Biochemist: The target is Sjogrens syndrome scleroderma autoantigen 1 from Thermoprotei: MERGSSSELVKRMSELLKAGAAMLAETCPSCGSPLFKLRGGEIICPLHGKVFLVRSEEEASTASVISVLSKIEDLASVKMMELVKRLSSNNDPLDLEALAKWLEIVQRIQDIKKSLSQPSAAHAQKTERSKQEREKE

The starting nanobody, numbered sequentially along its chain, is: QVQLQESGGGLVQPGGSLRLSCAASGSTSSILMMGWYRQVPGKERELVATITSDGEPYFADSARGRFTISRGNAKNTVYLQMNNLKPEDTAVYYCWSAYGSGRFRRTWGQGTQVTVSS

Structure prediction before any mutation:
């Protein structure tokens, strides 16, 4: 029973609201938590701190991809639960292999989401590689 | 996974009242907050009110002072009491929830129509 850790996160959200933060429609790119805008304009995730929201058509397209990826994670959760139930009564190697593949899919989705939530880092890295290549020549 | 079911919508005259209900099922122990958005056709959904699992309410400006939000005895039901309704409150009202542990999701109900008309 993990009501204690969930209760702590809820307390953080409630404290932000009591302090006058506005709850945004946007969610944290890393964990999906509702985002909160402080009176000074800073946007924060209760778990990850400061978040920068870039409002562009690239971000709208990225948000659509994240939505699809999240649906796949939901499906994975259902399939993995089914596998856990079967594995509780026997150790079928095919069920173990299927579970491992679902875990890989979830991990890859998390990696993709992390990459999409840091477009400035990916862009900066690409720019540095191009600069380094020109300097060598 | 959390599923949501709204009820309580309908037709009411200006100045009237309605109480919307939303029942959550599934992984309800992981619910962080529940609340209500509304949508007029052709416009984005807009926040109306939310309440955290420990009872802290939040209201959009359009709702503040006229609406209240509360939880049932279990954390899986919320109520939106709407008083002094105006024609501009006409919309489809969606229950929504943020839930999860370590990884958070949003989910929406099917919506319930509220129409404020003489």
């Amino acid at each position: 029973m993990e009501r204690g850790s969930s209760s702590e996160l809820v307390k953080r959200m409630s404290e932000l609201l009591k302090a006058g933060a506005a709850m945004l429609a946007e969610t944290c790119p890393s964990c999906g938590s509702p985002l909160f805008k402080l009176r000074g304009g800073e946007i924060i995730c209760p778990l990850h701190g400061k978040v920068f929201l870039v409002r562009s058509e690239e971000e709208a397209s990225t948000a659509s991809v994240i939505s699809v990826l999240s649906k796949i994670e939901d499906l994975a959760s259902v399939k993995m639960m089914e596998l856990v139930k079967r594995l509780s009564s026997n150790n079928d190697p095919l069920d173990l292999e299927a579970l491992a593949k679902w875990l890989e899919i979830v991990q890859r989705i998390q990696d993709i989401k992390k990459s999409l939530s840091q477009p400035s880092a990916a862009h900066a890295q690409k720019t540095e590689r191009s600069k380094q290549e020109r300097e060598k020549e | 996974q959390v599923q949501l079911q709204e009820s309580g919508g309908g037709l009411v005259q200006p100045g009237g009242s309605l109480r919307l209900s939303c029942a959550a099922s599934g992984s309800t122990s992981s619910i962080l907050m529940m609340g209500w958005y509304r949508q007029v056709p052709g416009k984005e959904r807009e926040l109306v009110a939310t309440i955290t699992s420990d009872g802290e309410p939040y209201f959009a400006d359009s709702a503040r002072g006229r609406f209240t939000i509360s939880r049932g005895n279990a954390k899986n039901t919320v109520y939106l009491q709407m008083n002094n309704l105006k024609p501009e409150d006409t919309a489809v009202y969606y229950c929504w929830s943020a839930y999860g542990s370590g990884r958070f999701r949003r989910t929406w109900g099917q919506g319930t129509q509220v129409t404020v008309s003489s």

Structural biologist: All structures and outcomes here are computed rather than measured, with each design judged at its predicted interface.

Biochemist: The first mutant is L32->A/F104->H. What do those nanobody residues touch?

Structural biologist: L32 in CDR1 rests against the target's helical L9 and V10. F104 in CDR3 contacts target L9 and loop residues C31, G32 and S33, with a backbone hydrogen bond to C31. The mutant is predicted to bind worse and has no reliable pose. Both mutations reduce hydrophobic surface, so either could be responsible.

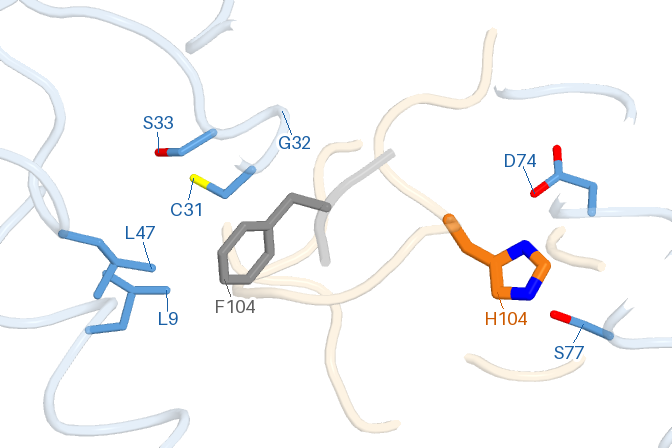
F104->H overlaid on the parent's pose near target L9, C31, G32 and S33, with the old side chain gray, the new one orange and target residues blue. Here and below, any dashes link polar atoms that lie close in one sampled model; the description keeps to bonds found in a majority of the models.

Biochemist: What about Y58->W in CDR2?

Structural biologist: The tyrosine lies against target L17 and A22. Predicted affinity is about unchanged. Tryptophan keeps those contacts and reaches target M23, while binder E56 picks up L17. The larger ring seems tolerated without adding much, and we keep the starting design.

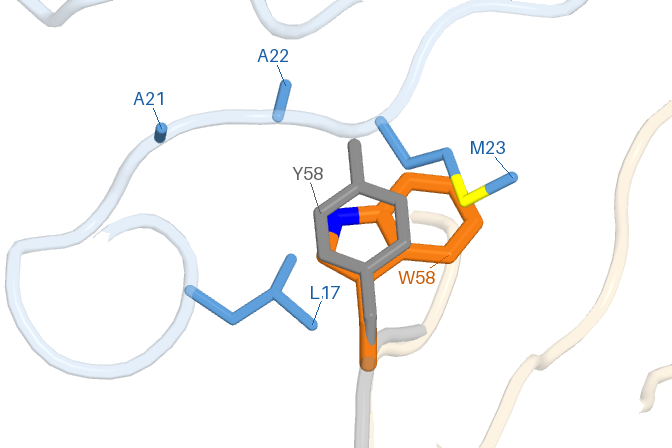
Y58->W near target L17, A22 and M23, with the parent overlaid on the mutant's pose.

Biochemist: And L32->P/T52->M?

Structural biologist: L32 covers target L9 and V10, while T52 in CDR2 touches and hydrogen-bonds to target S14. This scores below the parent, with no dependable pose. Proline might distort CDR1, and methionine lacks threonine's hydroxyl, but the effects cannot be separated.

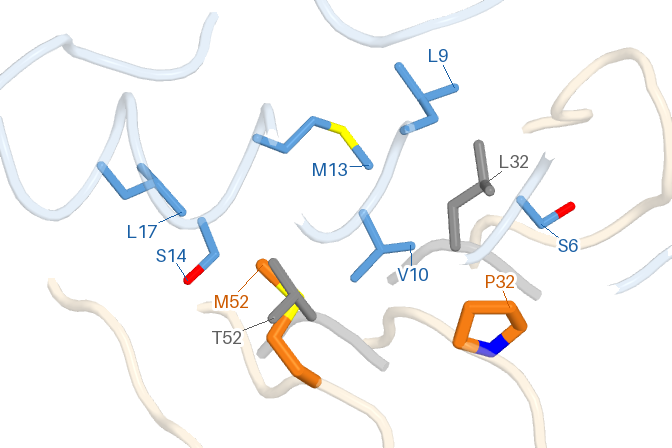
L32->P/T52->M near target L9, V10 and S14.

Biochemist: What does T52->I do alone?

Structural biologist: It replaces that same partner of target S14, and predicted affinity decreases. The pose is uncertain. Isoleucine is branched like threonine but larger and nonpolar, so added bulk or the missing hydroxyl may be the problem.

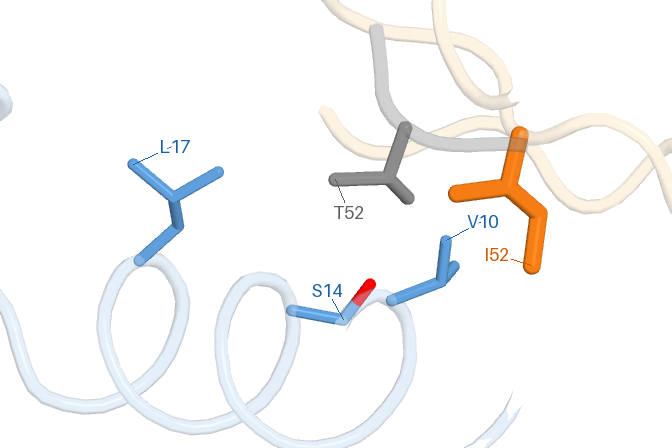
T52->I beside target V10, S14 and L17.

Biochemist: Take W96->R/G102->L, both in CDR3.

Structural biologist: W96 sits against target M23, and G102 only grazes target C31. The pair is predicted to be harmful, and the nanobody cannot be placed confidently. A charge beside methionine could be unfavorable, though replacing a flexible glycine might also matter.

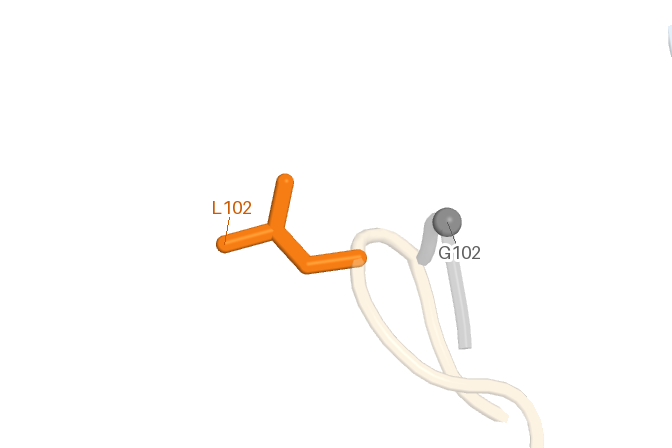
G102->L overlaid on the parent's pose, with no target residue close enough to draw.

Biochemist: How about A98->V?

Structural biologist: This CDR3 alanine makes only faint contact with target P34. The mutant is a better predicted binder and becomes the parent. Valine packs against both M13 and P34 of the target, probably filling space between helix and loop. The pose also shifts, and binder E56 gains a salt bridge to target K18, so the benefit may not be purely local.

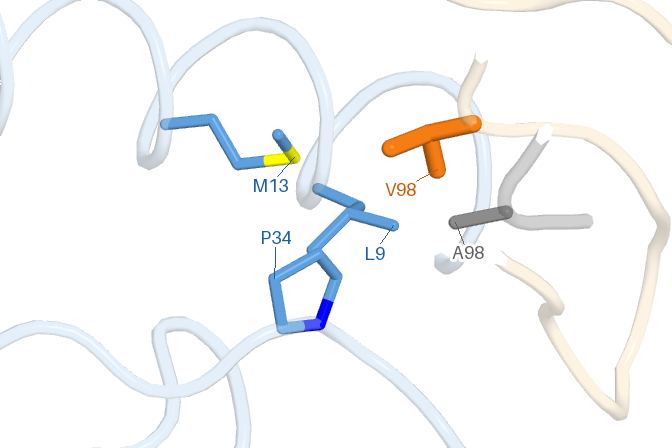
A98->V among target L9, M13 and P34.

Biochemist: What happens with E56->D/V98->M?

Structural biologist: E56 in CDR2 makes that bridge to target K18, and V98 contacts target M13 and P34. Predicted affinity decreases, and no convincing pose emerges. Aspartate may be too short for the bridge, or methionine too long for the space.

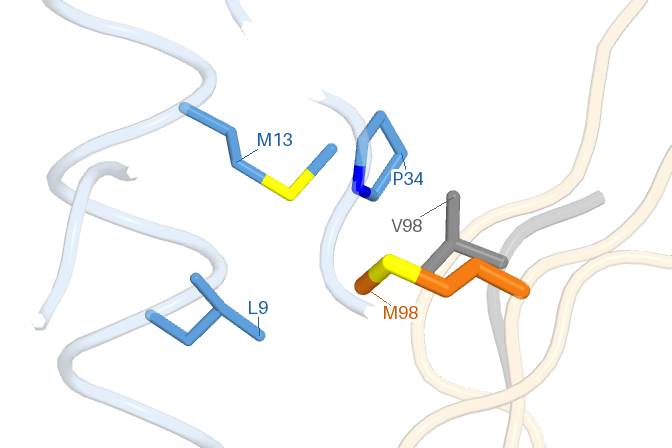
V98->M near target L9, M13 and P34.

Biochemist: And F104->I/R106->M in CDR3?

Structural biologist: F104 now contacts target S5, S6, L9 and C31. R106 lies against target P34 and hydrogen-bonds to the backbone of L24 and A25. The mutant is predicted to bind worse. Isoleucine retains L9 and the backbone bond to C31, but trades S5 and S6 for G32 and S33. Methionine touches M23 and P34 without arginine's hydrogen bonds, and binder L32 loses target V10. Any of these losses could contribute.

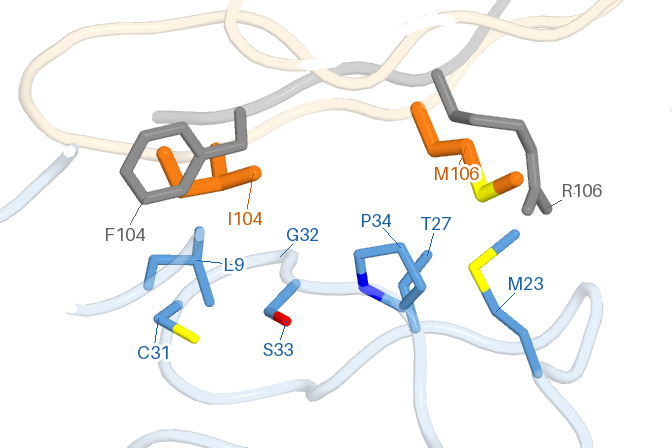
F104->I/R106->M near target L9, M23, C31 and P34.

Biochemist: How does M33->F/G102->D fare?

Structural biologist: M33 in CDR1 rests on target M13, while G102 brushes target S5, S6 and C31. Predicted affinity increases, so both mutations are carried forward. Phenylalanine covers V10 as well as M13, whereas aspartate only skims C31. Binder S101 gains a backbone hydrogen bond to target S6, although the E56 salt bridge disappears. Broader packing on the helix is a plausible explanation, but neither mutation is tested alone.

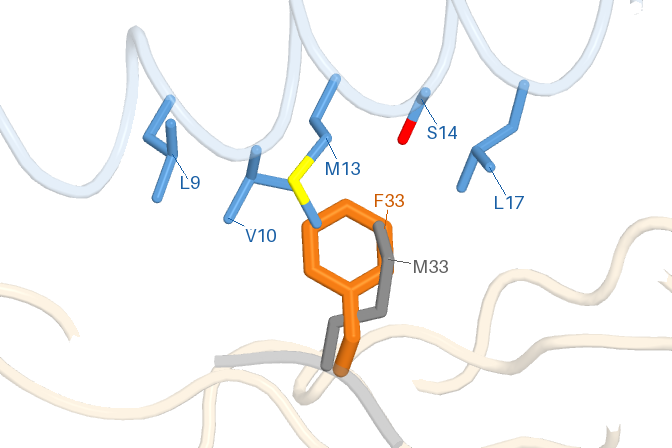
M33->F near target V10, M13, S14 and L17.

Biochemist: What about Y58->L/F104->V?

Structural biologist: Y58 now touches target L17 and K18. F104 contacts target S5, S6, L9, C31 and L47, keeping its backbone bond to C31. This scores far below the parent, with no trustworthy pose. Valine may be too small to span helix and loop, but leucine could share the blame.

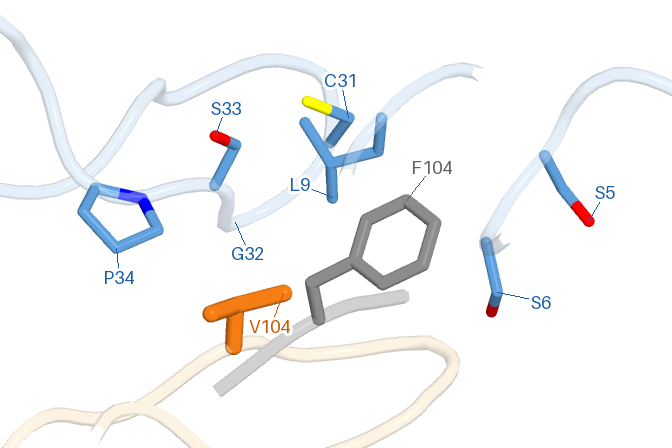
F104->V near target S5, S6, L9 and C31.

Biochemist: And R105->A?

Structural biologist: This CDR3 arginine has only a glancing contact with target G32. The mutant is a much poorer predicted binder. Alanine grazes G32 too; elsewhere, binder Y58 gains target S14 and binder T52 loses target V10. These contacts do not explain so large a drop. Arginine might support the shape of CDR3.

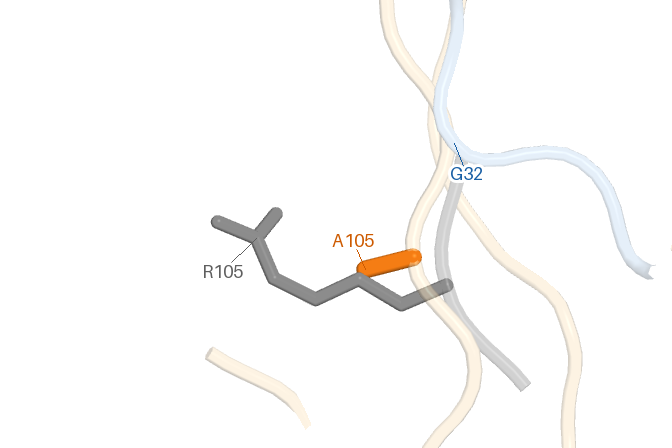
R105->A beside target G32.

Biochemist: What does Y58->I do?

Structural biologist: The tyrosine leans on target L17 and K18. The mutation is predicted to be helpful, giving us a new parent. Isoleucine keeps both contacts and adds target S14, and the salt bridge between binder E56 and target K18 returns. A compact, branched side chain may fit this helix more closely than either aromatic ring. The leucine mutant is no clean comparison, because it also changes F104.

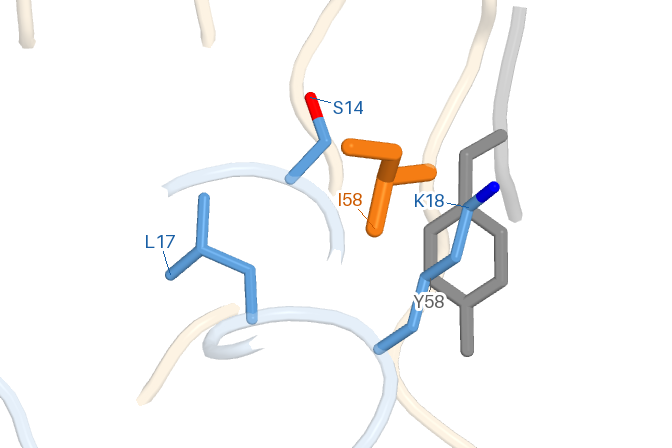
Y58->I against target S14, L17 and K18.

Biochemist: How about W96->T/F104->D?

Structural biologist: W96 contacts target M13 and M23. F104 meets target S5, S6, L9 and C31, with its usual backbone bond. Predicted affinity decreases sharply, leaving no credible pose. Swapping both rings for small polar side chains probably removes much of the hydrophobic packing, though their separate contributions are unknown.

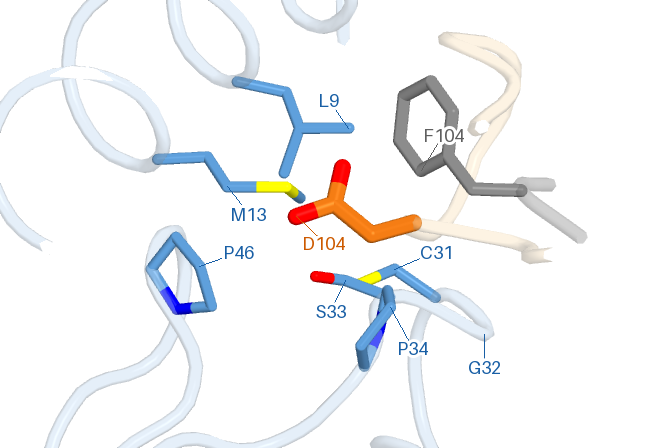
F104->D overlaid on the parent's pose near target L9, C31, G32 and S33.

Biochemist: And S101->Y?

Structural biologist: In this parent, the CDR3 serine makes a backbone hydrogen bond with target S5. The mutation is predicted to be harmless but no real gain, so serine stays. Tyrosine touches target R3, and the backbone bond moves to S6. A backbone interaction may leave this position fairly indifferent to its side chain.

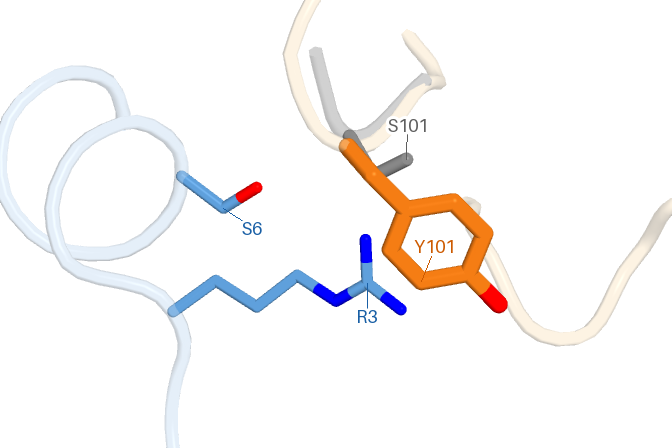
S101->Y near target R3 and S6.

Biochemist: What happens with R106->I?

Structural biologist: The arginine lies along target M23, A25 and P34 and hydrogen-bonds to the backbone of L24 and A25. The mutant is predicted to bind worse. Isoleucine retains M23 and P34 but loses the hydrogen bonds, as methionine does. That suggests this loop needs polar partners as well as packing.

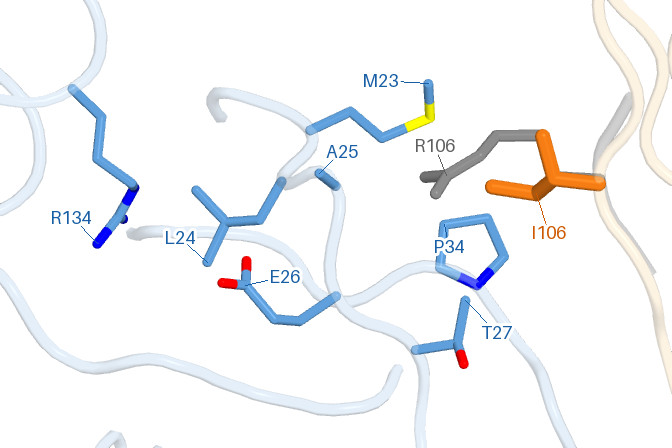
R106->I near target M23, L24, A25 and P34.

Biochemist: Which design comes out best overall?

Structural biologist: The one carrying M33->F/Y58->I/A98->V/G102->D. It is predicted to bind far better than the start, with a confidently modelled interface. Its sequence is: QVQLQESGGGLVQPGGSLRLSCAASGSTSSILFMGWYRQVPGKERELVATITSDGEPIFADSARGRFTISRGNAKNTVYLQMNNLKPEDTAVYYCWSVYGSDRFRRTWGQGTQVTVSS

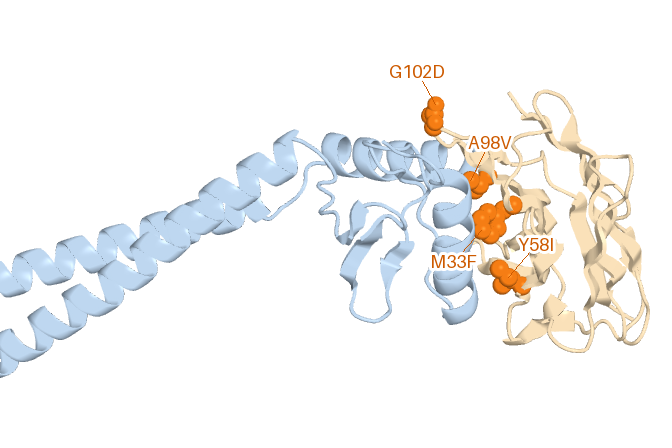
The final complex, with the target pale blue, the nanobody pale orange and side chains that differ from the start as orange spheres.

Biochemist: So what does this target want from a binder?

Structural biologist: The predictions favor hydrophobic coverage of its helix and the neighboring loop, supported by polar contacts. Along the helix, binder L32 and aromatic F33 cover target V10, with F33 extending to M13, S14 and L17. Branched I58 fits against target S14, L17 and K18, and acidic E56 pairs with K18. Between helix and loop, compact V98 meets target M13 and P34, while the rings of W96 and F104 link target M13 to M23 and L9 to C31. Framework Y37 and W108 also cover target M23.

On the loop, the models favor long hydrogen-bond donors: binder R106 reaches the backbone of target L24 and A25, and R103 that of P29 and S30, although R103 is never varied. Binder position 101 accepts serine or tyrosine.

The predictions argue against larger nonpolar residues at binder T52, purely hydrophobic replacements for R106, and trimming R105 to alanine despite its slight contact. They also favor keeping L32, W96 and F104, with the caution that every loss involving those residues includes a second mutation.